# Side chain replacements in a minibinder against the peptidase ImmA

The target was ImmA, a Zn-dependent peptidase of the M78 family from Oxalobacteraceae.

Target sequence: MALAEARPRTGVEAATKVLEHYWDGRIPIRPELIAERMKVAMVGRGAQGDDAYQFSGYFSFRDGVPTIEYNVNDPLVRRRFTVAHELGHFILGHQDAPRDYPDSFGSKNNSLVERQANQFAAELLMPAKVVKAMAFTGLTSVEALAEAFAVSKVAMGHRLSNLSLNT

Starting binder sequence: SKEQRIKKKLIQLAIELFVIGKKAGTTPTDADKKKVVKDFLKEKGVDTPDNIEEGFEFFKDKYPIFKELLTQ

Modelled complex:
């Protein structure tokens, strides 16, 4: 086995590395394309005849293949975030953690794991350096930025606040 | 507005050129910059020689500022 490189410590660190290796530079960032380049399988769930699927998304290894499930009934903006979120689980090594979705409440490890995956998804879809560049060069409204990055206005608003770009 | 759409396109082109250069381990040349502009205009069906040259001059002027922001 090749010597393991240091595992990323944060969702932001992980997303930065993924973008450096797999992103084509196009806005909006396409998490499904990044997953494909990383050899992560994707399976659409919730089509007619699969009515038992109640998750927004799910990550697991299936016969050694990293696999993301997404709900085909979700709006595209939500599916994009879901794919990024589940990719975060893969990159951060969460496949070894017990996860019991969607009914799981209160596990401290599950809460940390979900926060890390959300941090990964936010950085992957709305990279701080790119958001800052767009805001500083004249694309400043929450609506325009959300449209450019293909995320919800709520998500972009939260992102701008976290990046201290509320002026 | 038309100005905001132009700024968005310049940022998009600068990001693409930065990513390409970083993966290749090289500093983009003027030919690289013109090619990025040409490929973008080709996608829009407006890649005439005059449009490519005009787009290149505009992008060339803005690229150093965007590159600086991306490396912070």
């Amino acid at each position: 086995m090749a010597l393991a490189e240091a595992r990323p410590r944060t969702g932001v660190e992980a997303a930065t590395k993924v973008l450096e290796h797999y992103w084509d530079g196009r806005i909006p960032i396409r998490p499904e394309l990044i997953a494909e380049r990383m050899k992560v399988a994707m399976v659409g769930r919730g089509a007619q005849g699969d009515d038992a699927y109640q998750f927004s998304g799910y990550f697991s290894f299936r016969d050694g293949v990293p696999t993301i499930e997404y709900n085909v009934n979700d709006p595209l903006v939500r599916r994009r975030f879901t794919v990024a979120h589940e990719l975060g689980h893969f990159i951060l090594g969460h496949q070894d953690a017990p996860r019991d979705y969607p009914d799981s409440f209160g596990s401290k490890n599950n809460s940390l794991v979900e926060r890390q995956a959300n941090q990964f998804a936010a950085e992957l879809l709305m990279p701080a350096k790119v958001v800052k560049a767009m805001a500083f060069t004249g694309l400043t409204s929450v609506e325009a930025l959300a449209e450019a990055f293909a995320v919800s206005k709520v998500a972009m608003g939260h992102r701008l606040s976290n990046l201290s770009l509320n002026t | 507005s038309k100005e905001q759409r132009i700024k968005k396109k310049l940022i998009q082109l600068a990001i693409e050129l930065f990513v390409i250069g970083k993966k290749a381990g090289t500093t983009p040349t003027d030919a690289d910059k013109k090619k990025v502009v040409k490929d973008f205009l080709k996608e829009k069906g407006v890649d005439t020689p005059d449009n490519i040259e005009e787009g290149f001059e505009f992008f060339k002027d803005k690229y150093p500022i965007f590159k600086e922001l991306l490396t912070q």

Every structure and every effect on binding described here was computed by a predictive model, and none was measured.

Mutant 1. Val19→His changed a residue in the binder's first helix that rested against the target's Trp23 and Gly25. What this replacement produced was far weaker predicted binding. The model could no longer place the binder reliably, so there were no new contacts to read. A larger, more polar ring probably fitted poorly where valine had lain close to the target's loop. The starting sequence remained the working design.

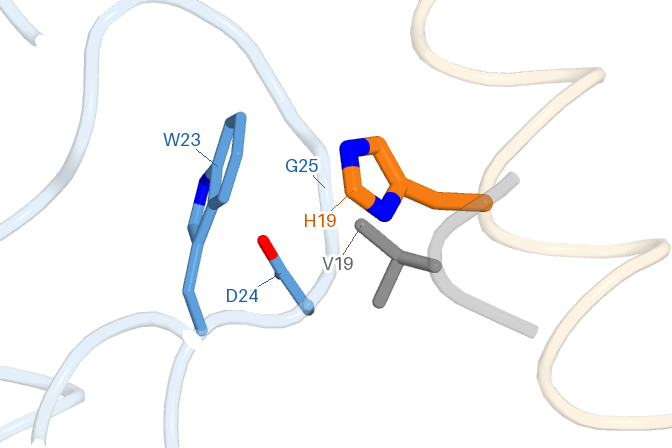
Val19→His beside the target's Trp23, Asp24 and Gly25, with the old side chain in gray, the new one in orange and target residues in blue. These views use one predicted model apiece and draw its polar contacts as dashes; only those that persist from model to model count as bonds in the text.

Mutant 2. Lys7→Tyr put an aromatic ring at a first-helix position that had no consistent contact with the target. Predicted binding suffered badly, and the replacement was dropped. No dependable bound arrangement emerged, and the contacts offered no explanation for so large an effect.

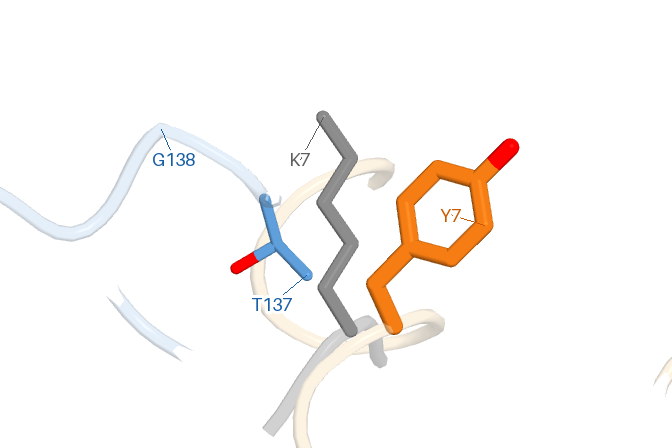
Lys7→Tyr, shown with the target's Thr137 and Gly138.

Mutant 3. Phe66→Ile, in the binder's third helix, exchanged a ring lying against the target's Ala133 for a smaller, branched hydrocarbon. With this replacement applied, binding was expected to weaken. The model was unsure where the binder sat, leaving the cause unclear, but hydrophobic character alone did not seem to be enough here. The working design was unchanged.

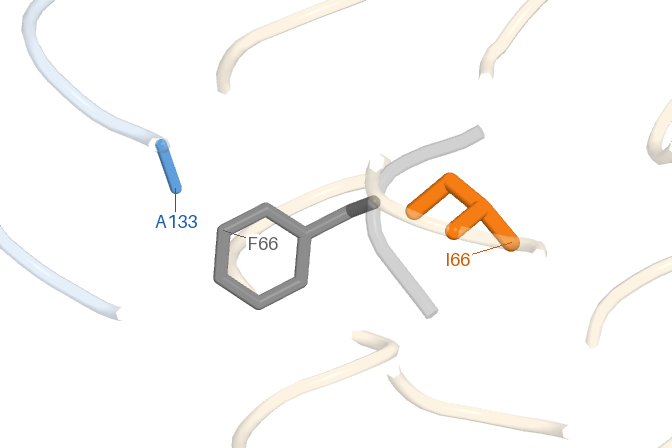
Phe66→Ile next to the target's Ala133.

Mutant 4. Gln12→Ile replaced a polar first-helix residue that touched the target's Ile27. In this mutant, the binder's modelled hold on the target was much stronger. Ile12 kept the contact with Ile27 and also reached the target's Met134. Farther along the helix, the binder's Glu16 now met Ile27, and its Ile20 settled against the target's Gly25 and Arg26. Isoleucine probably suited these greasy neighbors better than an amide did, helping the whole helix to seat. This became the working design.

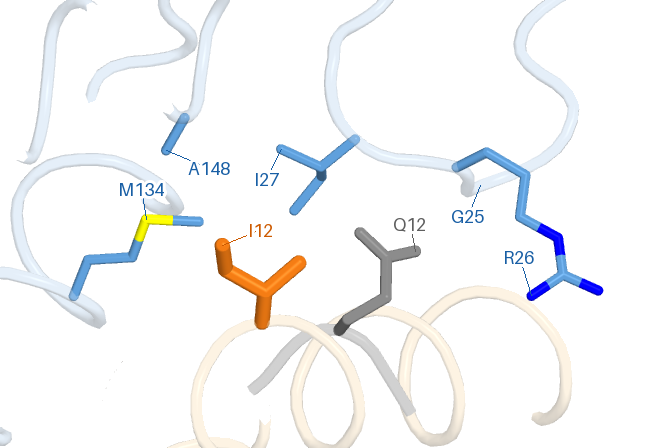
Gln12→Ile among the target's Gly25, Arg26, Ile27, Met134 and Ala148.

Mutant 5. Phe66→Thr put a small, hydroxyl-bearing side chain in place of the ring, which in the working design touched the target's Ala133 and Thr137. The binder was now predicted to bind more readily. Thr66 only grazed those two residues, while the binder's Ile11 gained a contact with the target's Gly138. Less bulk may have let neighboring parts of the binder settle closer. Size was perhaps not the whole story, since isoleucine had fared poorly, though in a binder that still had Gln12. Thr66 was carried forward with Ile12.

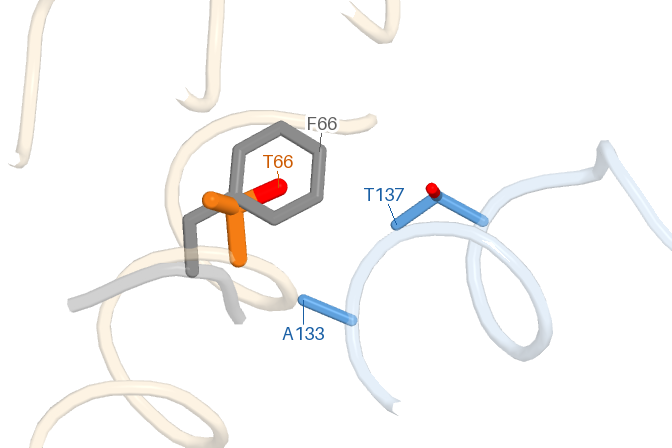
Phe66→Thr beside the target's Ala133 and Thr137.

Mutant 6. Lys23→Tyr altered a first-helix lysine that lay against the target's Trp23 and hydrogen-bonded to the backbone of the target's Leu19, Glu20 and Trp23. This mutant's predicted grip was far looser than the working design's, and the model found no convincing way to dock it. Lysine's ammonium group can donate hydrogen bonds to several backbone carbonyls at once, which a rigid ring with a single hydroxyl probably could not imitate. Lys23 stayed.

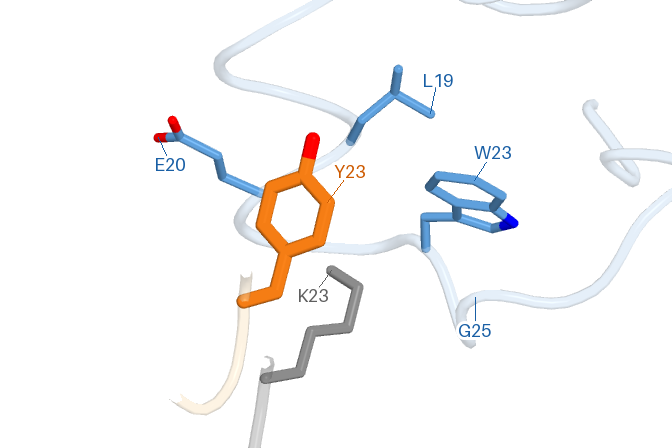
Lys23→Tyr with the target's Leu19, Glu20, Trp23 and Gly25.

Mutant 7. Thr66→Arg placed a long, positive side chain where threonine had brushed the target's Ala133 and Thr137. The result was much weaker computed binding. Arg66 found no lasting partner. Although the binder's Ile12 picked up the target's Ala148, its Ile11 lost Met134 and Leu139, and its Ile65 lost Thr137. Making room for arginine probably disturbed the packing nearby, and threonine was retained.

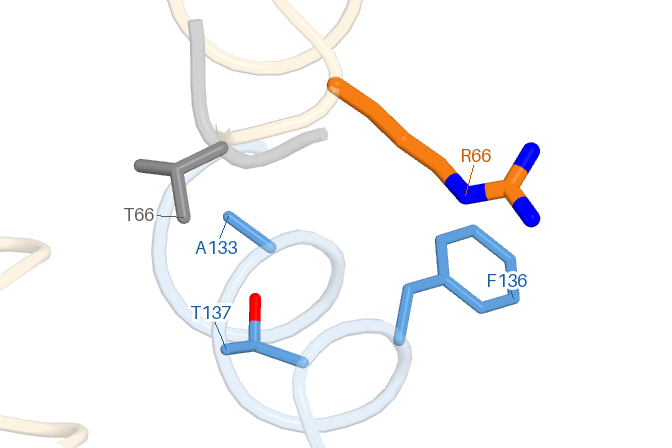
Thr66→Arg, shown with the target's Ala133, Phe136 and Thr137.

Mutant 8. Ile12→Met substituted a longer, unbranched side chain for one nestled among the target's Ile27, Met134 and Leu139. Modelled binding suffered greatly. Met12 still touched Ile27 and Met134 but traded Leu139 for Ala148. Elsewhere, the binder's Ile15, Ile20 and Lys23 lost their packing against the target's Ala133, Gly25 and Trp23, respectively. The site seemed to care about shape as well as greasiness, and Ile12 was kept.

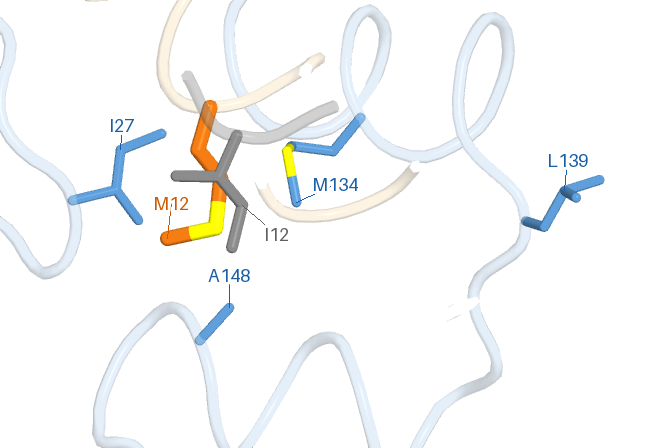
Ile12→Met among the target's Ile27, Met134, Leu139 and Ala148.

Mutant 9. Ile12→Glu brought a negative charge to the same position, facing the target's Ile27, Met134 and Leu139. With glutamate in place, the interaction was expected to weaken sharply. Glu12 reached Ile27 and Met134 but not Leu139. The binder's Ile11 lost the target's Gly138 and Leu139, its Ile15 exchanged Ala133 for Trp23, and its Glu16 gained Gly25. Pressing a carboxylate against nonpolar side chains strips away its water with little in return, which likely explained the decline. The replacement was discarded.

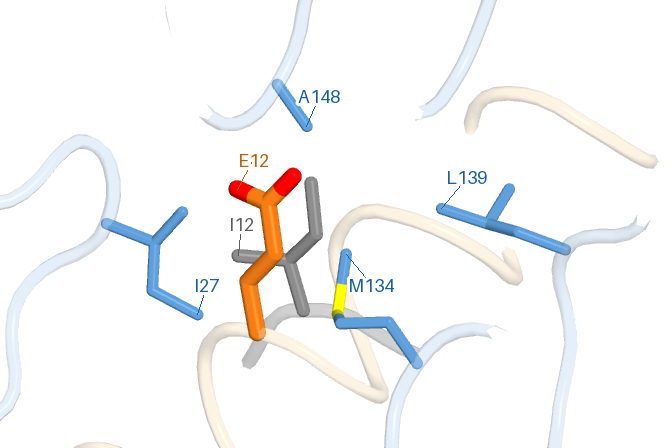
Ile12→Glu among the target's Ile27, Met134, Leu139 and Ala148.

Mutant 10. Gln72→Trp changed the binder's C-terminal residue, whose backbone formed a hydrogen bond with the target's Lys129. In this mutant, the predicted hold on the target was weaker. Trp72 leaned on the target's Val130, but the hydrogen bond was gone, as were the contacts of the binder's Ile11 with Met134 and its Lys62 with Thr137. The large ring may have won its contact at the expense of more useful ones. Gln72 remained.

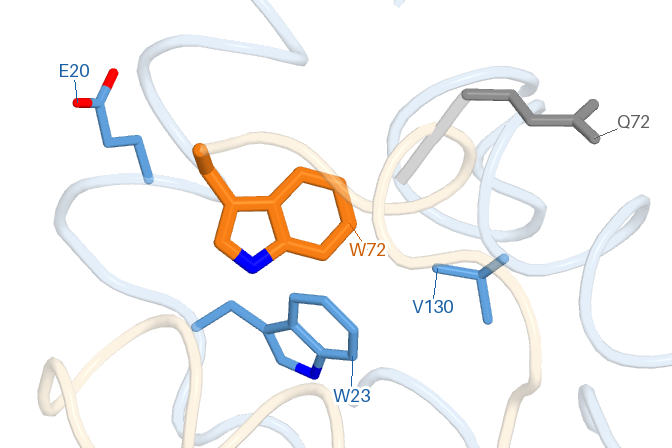
Gln72→Trp with the target's Glu20, Trp23 and Val130, the earlier binder superimposed on the new pose.

Mutant 11. Glu16→Arg reversed the charge of a first-helix residue that lay against the target's Arg26 and Ile27, forming a salt bridge with the former and a hydrogen bond to the backbone of the latter. The binder was now predicted to bind far less readily. Arg16 sat close to Arg26, and the binder shifted, its Ile11 leaving the target's Gly138 and its Ile12 leaving Ile27 and Leu139. Repulsion between the two arginines was the likely cause. The working design kept Glu16.

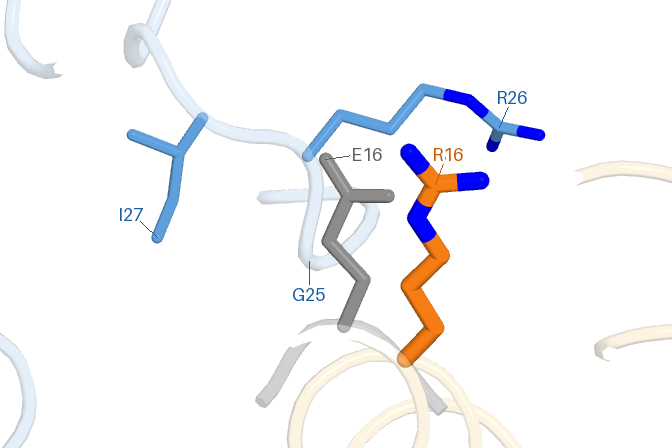
Glu16→Arg beside the target's Gly25, Arg26 and Ile27.

Mutant 12. Lys8→Asn shortened and neutralized a first-helix side chain that touched the target's Leu139 and Ala144. This mutant's computed grip was tighter than before. Asn8 touched only Leu139, so added contacts did not account for the gain. One possibility is that a short, neutral residue was easier to accommodate beside this nonpolar surface than a long, charged one. Asn8 joined Ile12 and Thr66 in the working design.

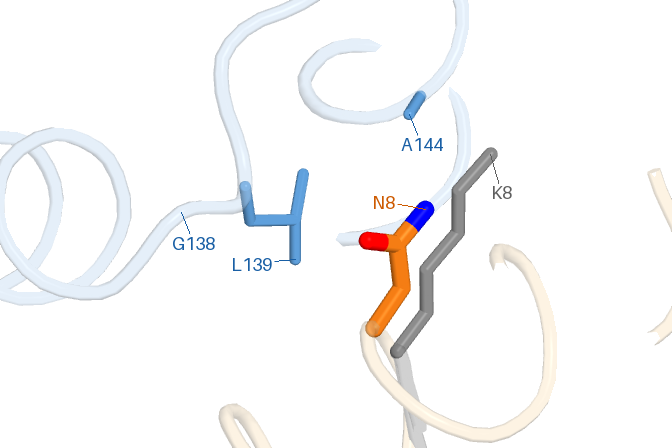
Lys8→Asn with the target's Gly138, Leu139 and Ala144.

Mutant 13. Gln72→Asp put an acidic side chain at the binder's C terminus, where glutamine now made only glancing contact with the target's Lys129. What this produced was essentially unaltered predicted binding. Asp72 did form a salt bridge with Lys129, but an ion pair at a chain end competes with water and restricts motion, so its net worth was probably small. The replacement was not adopted.

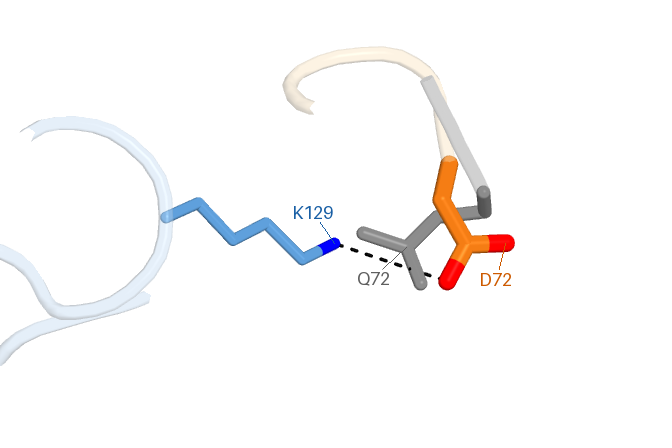
Gln72→Asp next to the target's Lys129.

Mutant 14. Lys62→Asp exchanged a long, positive third-helix residue, which lay along the target's Thr137, for a short, negative one. Predicted binding suffered heavily. Asp62 made no persistent contact with the target, and the binder's Ile15 lost the target's Ala133. Aspartate was probably too short to reach Thr137, although the reversed charge may also have mattered. Lys62 was retained.

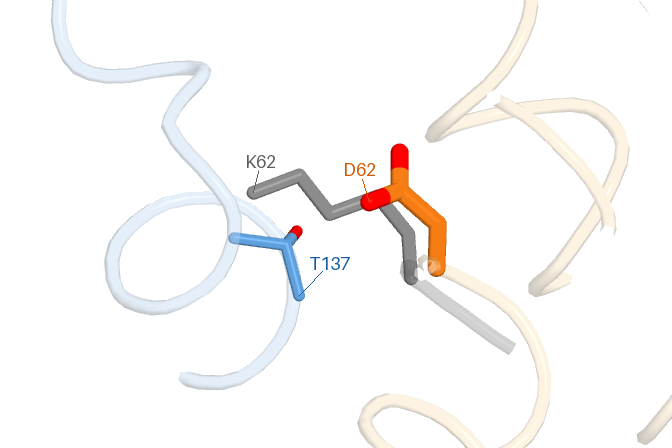
Lys62→Asp, shown with the target's Thr137.

Mutant 15. Lys62→Phe set an aromatic ring in place of the same lysine beside the target's Thr137. When this replacement was applied, binding was expected to weaken. Phe62 preserved the contact with Thr137, while the binder's Ile12 lost the target's Met134. The decline was milder than with aspartate, suggesting that reach counted for something and that lysine's charge or flexibility helped as well. The working design stayed as it was.

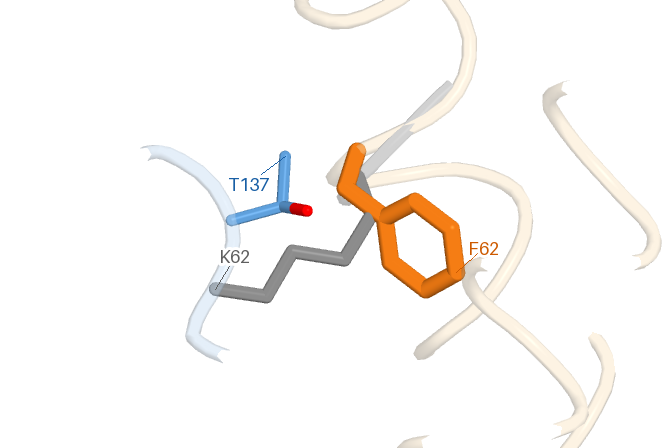
Lys62→Phe beside the target's Thr137.

Mutant 16. Ile12→Met, this time in a binder carrying Asn8, replaced the isoleucine touching the target's Ile27, Met134 and Leu139. The mutant's modelled hold on the target was much weaker. As in mutant 8, methionine kept Ile27 and Met134 and swapped Leu139 for Ala148, but now no contacts were lost elsewhere. That pointed to the local fit, perhaps the contact with Leu139, as isoleucine's advantage. Ile12 stayed.

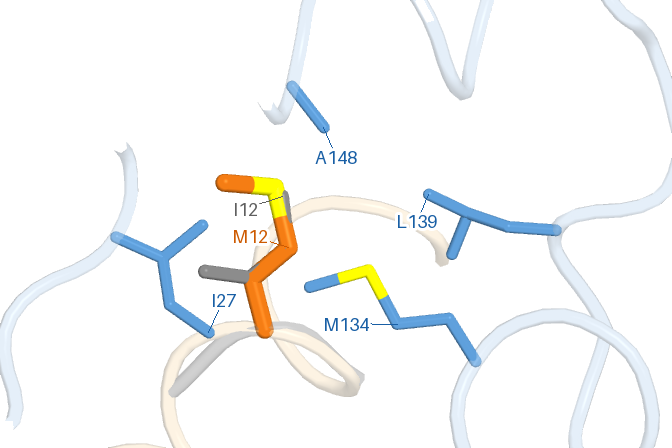
Ile12→Met in the Asn8 binder, with the target's Ile27, Met134, Leu139 and Ala148.

Mutant 17. Glu16→Gln took the charge off a residue that paired with the target's Arg26, touched Ile27 and hydrogen-bonded to its backbone. The predicted grip was hardly tighter or looser than before. Gln16 kept the packing and the hydrogen bond, though the salt bridge disappeared and the binder's Ile12 lost the target's Met134. Read alongside mutant 11, this suggested that a negative charge was optional here, while a positive one was costly. Glu16 was left in place.

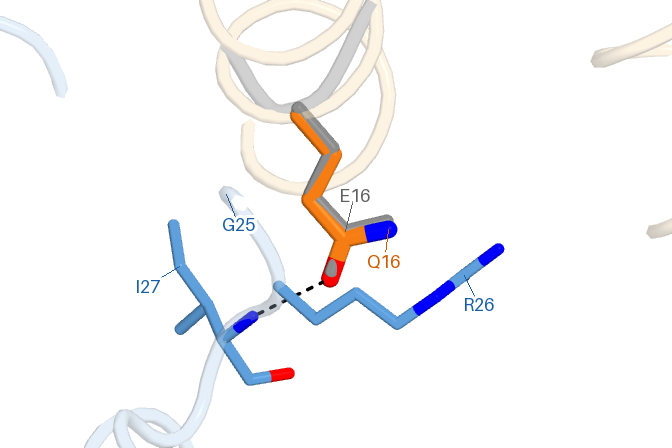
Glu16→Gln beside the target's Gly25, Arg26 and Ile27.

Mutant 18. Lys62→Arg changed the lysine resting on the target's Thr137 to another basic residue. The binder was predicted to bind about as readily as before. Arg62 kept that contact and added a hydrogen bond to the backbone of Thr137, while the binder's Ile12 lost the target's Met134. Either long, flexible, positive side chain appeared to serve, with no net benefit from the extra bond. The working design kept lysine.

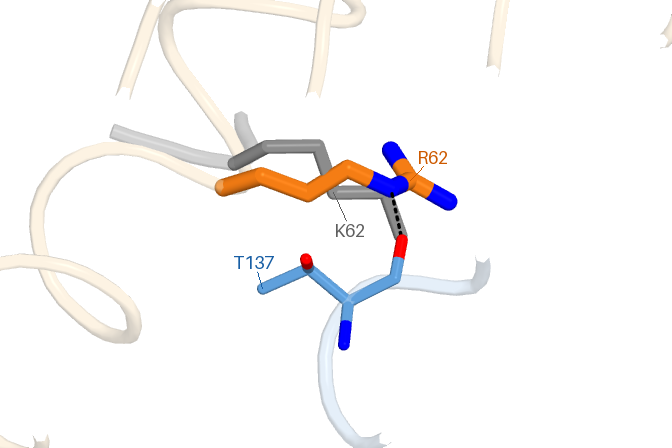
Lys62→Arg next to the target's Thr137.

Mutant 19. Leu70→Glu introduced an acid at a third-helix position in contact with the target's Lys129, Val130 and Ala133. It produced far weaker predicted binding. Glu70 had no stable contact with the target, even with the positive Lys129. The binder's Ile11 lost the target's Met134 and Gly138, and its Ile15 lost Val130. New contacts from the binder's Leu69 to Lys129 and from its Lys62 to the backbone of Thr137 did not compensate. Leucine probably served as a hydrophobic anchor for the third helix, and it was kept.

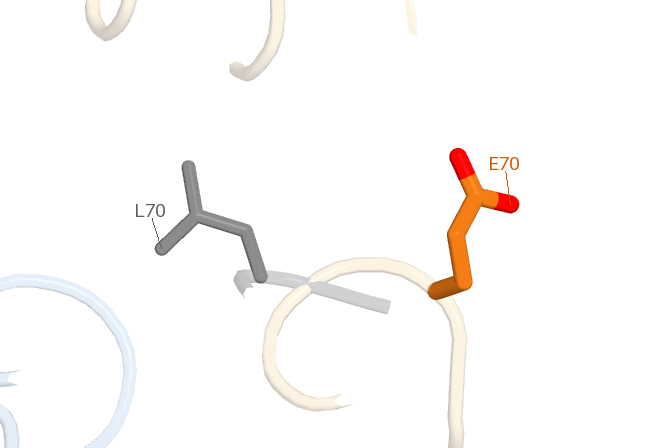
Leu70→Glu, with the earlier binder superimposed on the new pose and no target residue near enough to be drawn.

The best design overall was mutant 12, which combined Gln12→Ile, Phe66→Thr and Lys8→Asn. Its predicted binding was far better than that of the starting sequence, and its interface was modelled with confidence.

Final binder sequence: SKEQRIKNKLIILAIELFVIGKKAGTTPTDADKKKVVKDFLKEKGVDTPDNIEEGFEFFKDKYPITKELLTQ

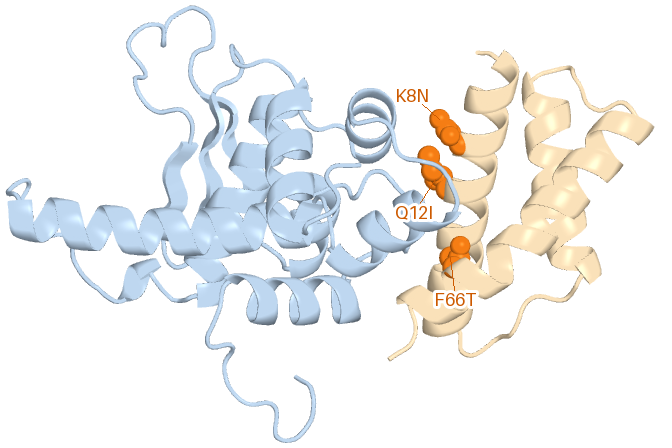
The final complex, with the target in pale blue, the binder in pale orange and the side chains that differ from the start as orange spheres.

Against this target, the predictions favored a first helix that laid branched hydrophobic residues, Ile11, Ile12 and Ile15, across the surface formed by the target's Ile27, Val130, Ala133, Met134 and Leu139. At binder position 12, isoleucine did far better than glutamine, glutamate or methionine. Where the same helix met the target's loop from Trp23 to Ile27, the model preferred a compact valine over histidine at position 19, and a lysine able to bond to the backbone over tyrosine at position 23. Position 16 accepted glutamate or glutamine, but not an arginine facing the target's Arg26.

On the binder's third helix, the predictions favored a hydrophobic leucine at position 70, a small threonine at position 66, and lysine or arginine at position 62 to reach the target's Thr137. They argued against acids at positions 62 and 70 and against bulk at position 66. Toward the binder's ends, asparagine was preferred to lysine at position 8, while large aromatic rings at positions 7 and 72 were disfavored. An extra salt bridge or hydrogen bond at the margins brought no predicted gain, and the largest improvement came from a well-shaped nonpolar side chain in the middle of the interface.